How can a small protein hold a surface that is mostly greasy yet dotted with polar groups? Along the helices of this target, isoleucine, valine, alanine, phenylalanine and methionine offer a surface that sheds water, while histidine, asparagine, glutamine and serine sit among them and look for hydrogen-bond partners. A binder has to satisfy both kinds of neighbor. The target is the TetR C-terminal Firmicutes type domain-containing protein from Streptococcus criceti, and the binder is a three-helix minibinder of 76 residues. All structures and effects on binding here are computed from models, and no experiment has tested them.

Target sequence: MEEACRPVAKDLSHITPAENRLFLNNILHAVDHNRFIIHQLLTSQPASFSAAFHQMIVTTNLEGSHEHGLTIDPASIHIFSGAIVSFVNYWLLDTNLSLEKAQEKLFATIGNLRLT

Starting binder sequence: PFFFLFFKKLKGLSKKEKDKLLQKLLERLNKIQHHHHHHHHHDDHDDDDDDDDDDIKREADKLITEIVKLIFSPPQ

Each trial mutates the best design so far and is compared with it. Mutations are kept only when the result is superior; otherwise the next trial returns to the same design.

What happens when the binder takes L to R at position 5 in helix 1, L to V at position 22 in helix 2 and F to Y at position 72 in helix 3? At the start, L5 touches the target's N26, L22 rests on its I37, and F72 sits among its I27, A30, V31, F53 and M56.

The answer is a large predicted loss. Y72 keeps A30, V31 and F53 but gives up I27 and M56, R5 only grazes the target's C5, and V22 stays on I37. The unchanged F7 also loses M56. Tyrosine's added hydroxyl probably suits this greasy pocket poorly, though the three mutations can't be separated.

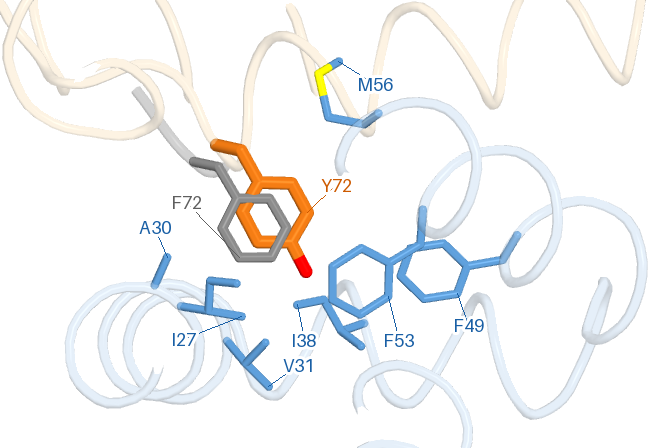
F to Y at position 72, with the old side chain in gray, the new one in orange and target residues including I27, A30, V31, F53 and M56 in blue. These views use one predicted model apiece and draw its polar contacts as dashes; the text follows the consensus of the predictions, so the two can differ.

Would the same F to Y at position 72 fare differently beside D to E at position 61? D61, also on helix 3, hydrogen-bonds to the target's S48, and F72 fills the pocket just described.

It is far inferior by the score. The binder shifts, Y72 now meets only M56 and T60, and E61 has little more than a glancing contact with S48. The polar hydroxyl is again a plausible culprit, but the weakened link to S48 may matter too.

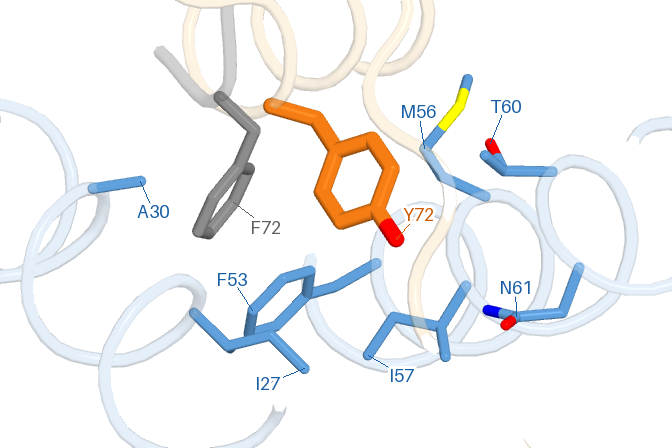
F to Y at position 72, near the target's I27, A30, F53, M56 and T60.

Can the binder accept K to Y at position 8 in helix 1 together with V to K at position 68 in helix 3? K8 lies against the target's acidic E3, while V68 nestles against F49, A52 and M56.

This pair is predicted to diminish binding greatly. The model finds no placement it can trust, so no new contacts can be read. A charged lysine facing greasy F49, A52 and M56 is a likely problem, although losing K8 beside E3 could also contribute.

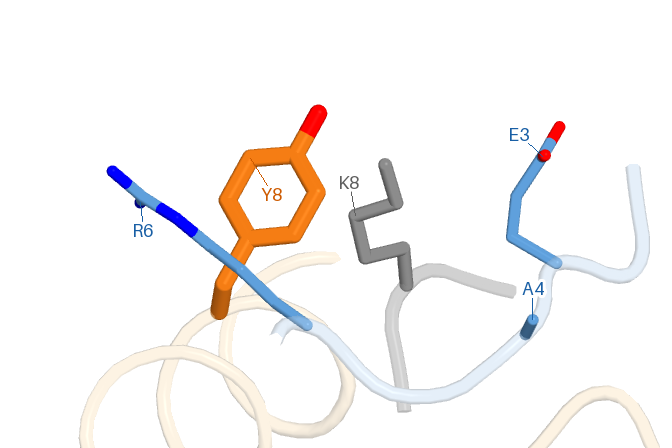
K to Y at position 8, laid onto the earlier design's pose, near the target's E3, A4 and R6.

What if three side chains shrink or change shape at once: F to S at position 3, L to I at position 5 and F to A at position 72? F3 touches the target's F23, N61 and L115, and its backbone hydrogen-bonds to N61; L5 touches N26; F72 holds its five-residue pocket.

Again the predicted loss is large. The binder moves, S3 and I5 hold nothing steadily, and A72 reaches only M56. F7 loses M56 as well. Alanine is probably too small to fill the space that phenylalanine occupied, but the other two mutations share the blame.

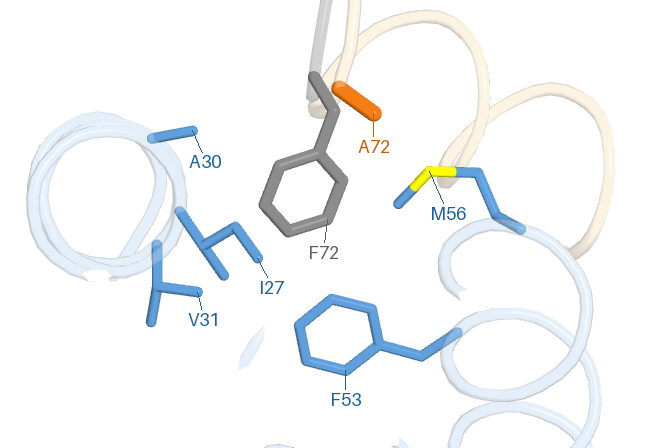
F to A at position 72, near the target's I27, A30, V31, F53 and M56.

How does the interface respond to F to Q at position 4 and F to S at position 72? F4 lies against the target's H68 and its backbone hydrogen-bonds to N61, while F72 sits in the same greasy pocket as before.

By the score, this design is far inferior, and its modeled position is too uncertain to give contacts. Serine is both small and polar, a doubtful replacement for a buried aromatic ring. Q4 may add to the damage.

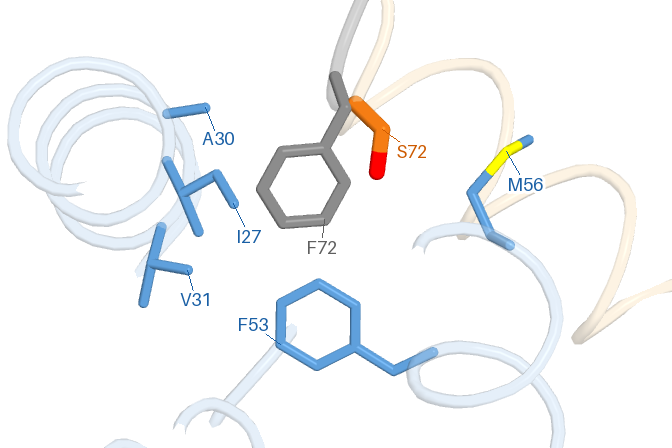
F to S at position 72, near the target's I27, A30, V31, F53 and M56.

Is there room to trade L for A at position 26, I for F at position 64 and I for A at position 71? L26, on helix 2, rests on the target's I37. On helix 3, I64 touches Q45, S48 and F49, and I71 touches N34 and I38.

The trial ends in a large predicted loss, with no dependable pose to examine. Two alanines remove greasy bulk, which may explain much of it; whether F64 helps or harms is hidden by its companions.

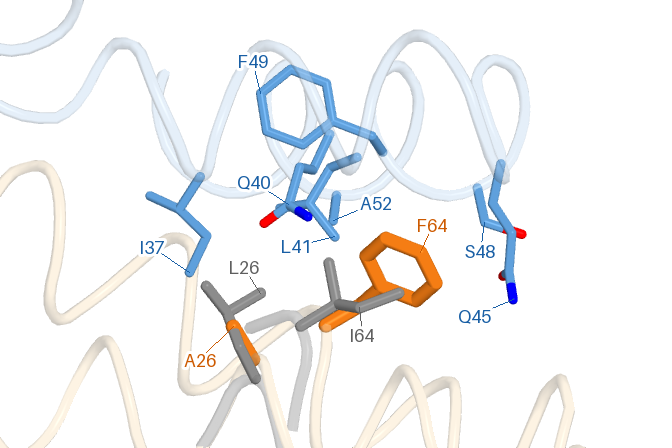
I to F at position 64 and L to A at position 26, near target residues including I37, Q45, S48 and F49.

What follows from P to I at position 1, F to R at position 7 and V to Y at position 68? P1 touches the target's L12, F7 touches M56, and V68 lies against F49, A52 and M56.

Binding is predicted to diminish sharply, and the model can't place the complex reliably. One reasonable suspect is R7, which brings charge to a spot where F7 met greasy M56. The larger Y68 could equally be at fault.

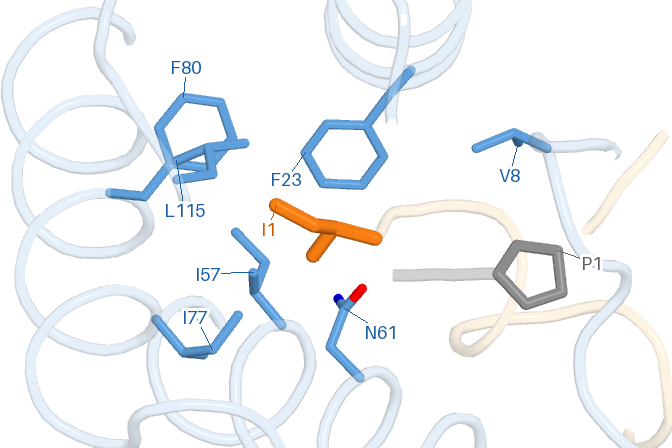
P to I at position 1, laid onto the earlier design's pose, near target residues including F23, N61, I77 and L115.

Could leucine serve on helix 3, with I to L at position 71 and F to L at position 72, alongside L to R at position 26? The old residues touch I37 (L26), N34 and I38 (I71), and the greasy pocket (F72).

A predicted loss follows, though less severe than those before it. R26 keeps I37 and gains a hydrogen bond to Q40. L71 adds I37 to its contacts, and its backbone hydrogen-bonds to N34. L72, however, keeps only A30, F53 and M56, and K15 loses H33 as the pose shifts. Leucine lacks the aromatic ring of F72, which may outweigh the new contacts.

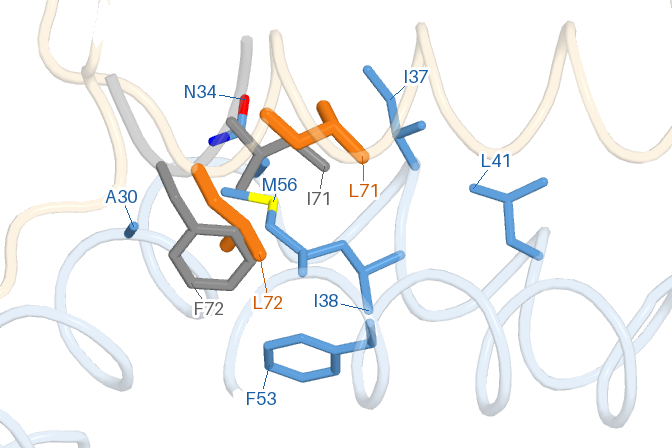
F to L at position 72 and I to L at position 71, near target residues including A30, N34, I37, I38 and F53.

Does it matter if K becomes P at position 8 and I becomes T at position 64? K8 lies by the target's E3, and I64 touches Q45, S48 and F49.

The score barely moves, so the best design so far stands. P8 holds nothing steadily, T64 keeps S48 and F49, and K15 loses H33. Threonine retains some greasy surface along with its hydroxyl, which may be why the change is tolerated.

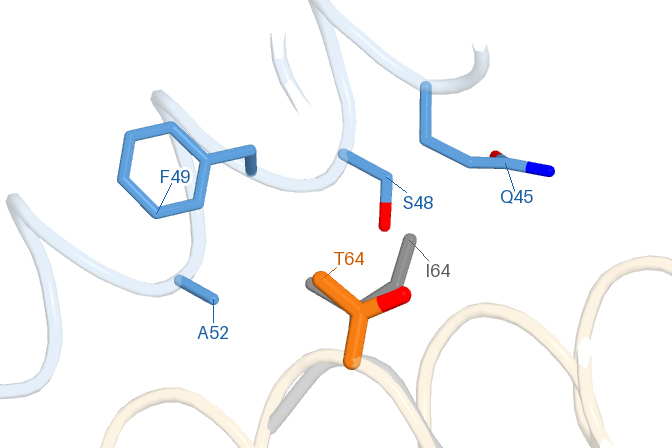
I to T at position 64, near the target's Q45, S48, F49 and A52.

And if position 64 goes from I to S, with F to E at position 6? F6 only brushes the target's C5 and N26; I64 still touches Q45, S48 and F49.

This version is inferior by the score. S64 keeps S48 alone, and E6 finds no lasting partner. The pose shifts, bringing L29 to Q45, I67 to L41 and V68 to F53, yet these gains don't rescue it. Serine offers less greasy surface than threonine or isoleucine, a possible reason, though E6 may also count.

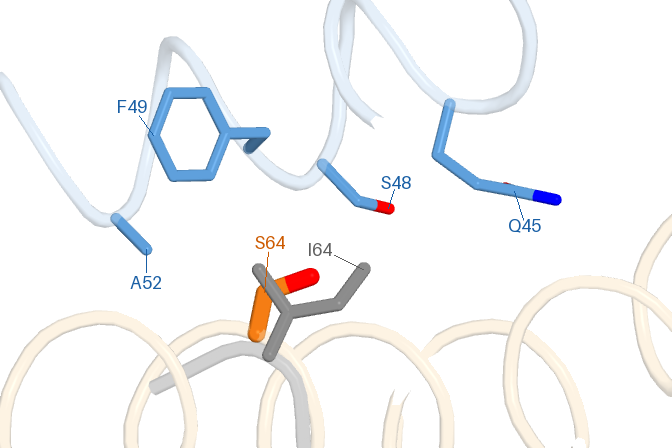
I to S at position 64, near the target's Q45, S48, F49 and A52.

What do two large aromatic residues do, with F to W at position 3 and I to Y at position 64? F3 touches F23, N61 and L115, with a backbone hydrogen bond to N61, and I64 touches Q45, S48 and F49.

Predicted binding is essentially level, and neither mutation is kept. W3 adds I15 to its side-chain contacts but loses the backbone bond. Y64 hydrogen-bonds to Q45 and still touches S48, but not F49. In the shifted pose V68 gains F53 while D61 loses its bond to S48. Gains and losses may simply cancel.

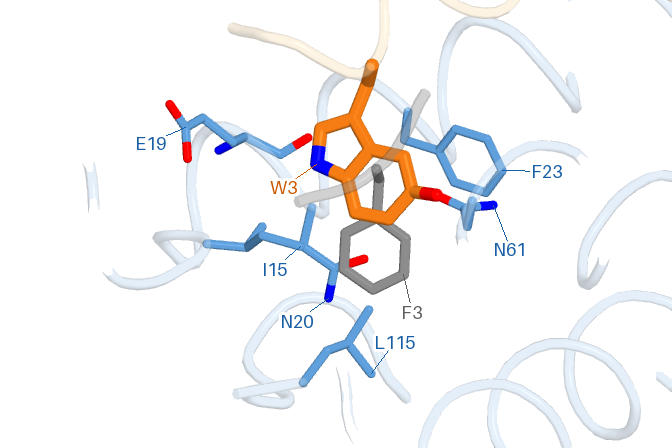
F to W at position 3, with the old binder laid onto the new pose, near target residues including I15, F23, N61 and L115.

What is the effect of I to T at position 67 with F to D at position 72? I67 makes only slight contact with the target's I37 and L41, while F72 fills its pocket.

A large predicted loss results, and no trustworthy pose emerges. Aspartate's negative charge is a poor match for a greasy pocket, the likeliest explanation, though T67 came along with it.

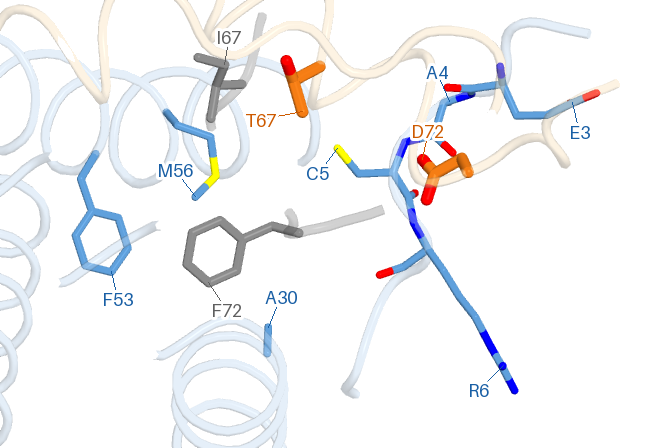
F to D at position 72 and I to T at position 67, laid onto the earlier design's pose, near target residues including R6, A30, F53 and M56.

Can polar residues replace greasy ones through F to D at position 3 and L to S at position 22? F3 touches F23, N61 and L115, and L22 rests on I37.

There is hardly any predicted change, so the mutations are dropped. D3 only skims the target's R6, and S22 has a weak contact with I37. In the shifted pose, however, the binder's D19 hydrogen-bonds to H33. That may offset part of the loss, but the contacts don't fully explain the even result.

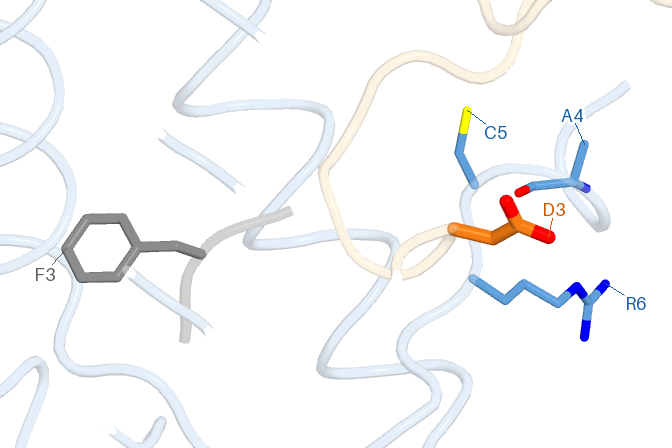
F to D at position 3, with the old binder laid onto the new pose, near the target's A4, C5 and R6.

How about greasy-for-greasy exchanges, L to I at position 22 and I to M at position 71? L22 rests on I37, and I71 touches N34 and I38.

These mutations are predicted to boost binding, and both are carried forward. M71 keeps N34 and I38 and adds I37, I22 lightly meets N34 and I37, and D19 gains a hydrogen bond to H33. Methionine's long, greasy side chain may help it reach I37, but the trial doesn't isolate it.

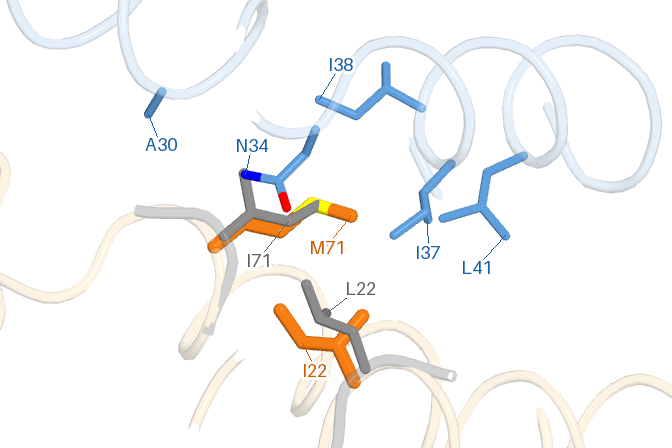
I to M at position 71 and L to I at position 22, near the target's A30, N34, I37, I38 and L41.

Starting from that design, what do F to K at position 2 and F to Q at position 72 bring? F2 touches the target's E19, and F72 still occupies its pocket.

The outcome is a large predicted loss, without a pose firm enough to interpret. Glutamine's polar end probably fits badly among I27, V31, F53 and M56, though K2 can't be cleared.

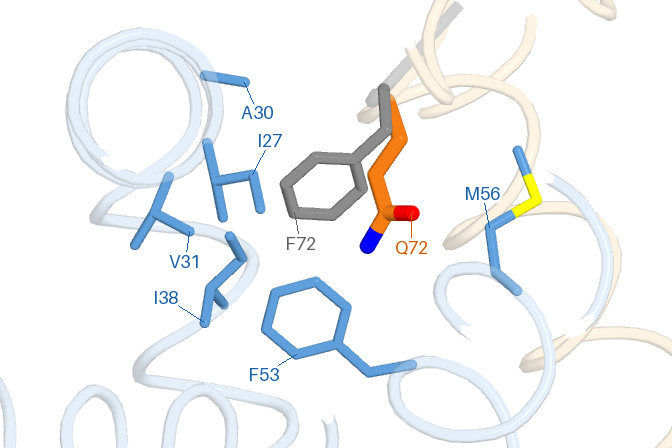
F to Q at position 72, near target residues including I27, A30, V31, F53 and M56.

What changes with K to Q at position 15, K to R at position 31 and A to I at position 60? K15 touches the target's H33, while K31 and A60 have no lasting contact.

The new design is superior by the score, and all three mutations are kept. Q15 still touches H33 and now hydrogen-bonds to it, I60 reaches Q45, and R31 remains without a partner. F2 settles on I15 as the pose shifts. The added bond and greasy contact may both help; their shares are unknown.

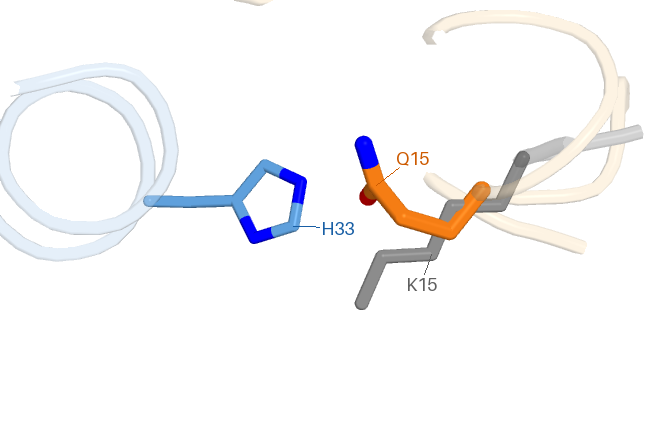
K to Q at position 15, near the target's H33.

Would smaller greasy residues do as well, with F to I at position 2, F to V at position 4 and I to V at position 22? F2 touches I15, F4 now holds nothing steadily, and I22 lightly meets N34 and I37.

Predicted binding stays about where it was, and the mutations are not kept. I2 touches E19 instead of I15, V4 remains without a contact, V22 skims I37, and M71 loses I37. All three replacements are still greasy, which may explain the small effect.

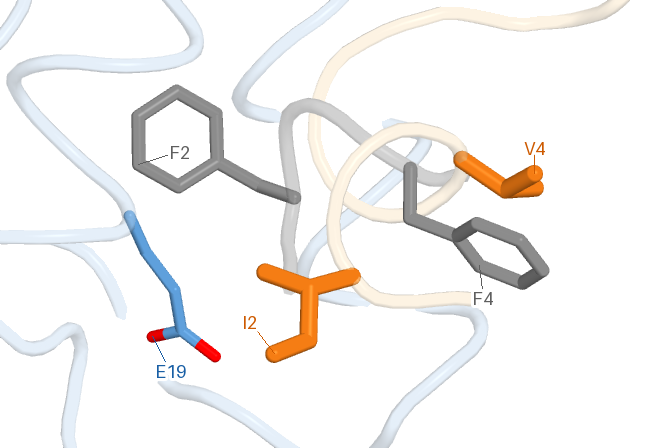
F to I at position 2 and F to V at position 4, with the old binder laid onto the new pose, near the target's E19.

Finally, what do F to I at position 7 and H to D at position 45, in a loop, accomplish? Neither old residue has a steady contact with the target.

The score shows next to no difference, and the best design so far remains in place. Although the pose shifts, I7 and D45 are no more engaged than their predecessors, which fits the flat result.

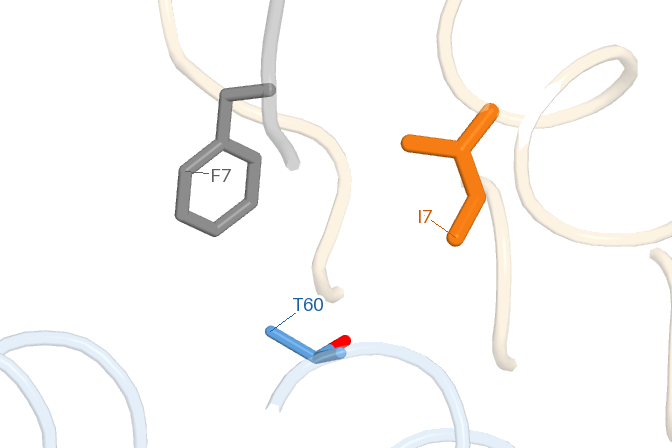
F to I at position 7, with the old binder laid onto the new pose, near the target's T60.

The best design overall therefore carries I22 and M71 plus Q15, R31 and I60, and is predicted to bind far better than the start.

Final binder sequence: PFFFLFFKKLKGLSQKEKDKLIQKLLERLNRIQHHHHHHHHHDDHDDDDDDDDDDIKREIDKLITEIVKLMFSPPQ

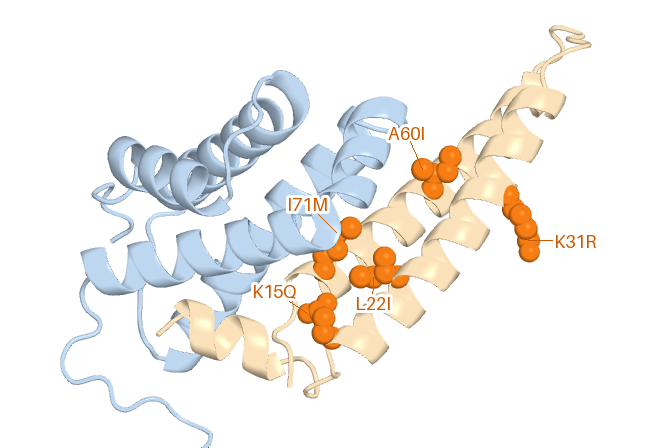
The whole final complex, with the target in pale blue, the binder in pale orange and the side chains that differ from the start as orange spheres.

What, then, does this target want from a binder? The predictions favor a helix 3 that carries most of the interface. Position 72 should stay phenylalanine, facing I27, A30, V31, F53 and M56: Y, A, S, L, D and Q all appear in losing designs, though always with other mutations. V68 suits F49, A52 and M56, and both K and Y there accompany large losses. At position 71, a long greasy side chain such as methionine looks best against N34, I37 and I38, while position 64 accepts I, T or Y but looks weaker with S. D61 is worth keeping for S48, and I60 for Q45.

On helix 2, the predictions favor L26 against I37, and Q15 and D19 as hydrogen-bonding partners for H33. Position 22 is more forgiving. Helix 1 tolerates much: W or D at position 3, and smaller greasy residues at positions 2, 4 and 7, change little. K2, Q4 and R7 all occur in poor designs, but their companions leave the cause open. The clearest caution is against putting charge, polarity or too little bulk into the pocket around F72.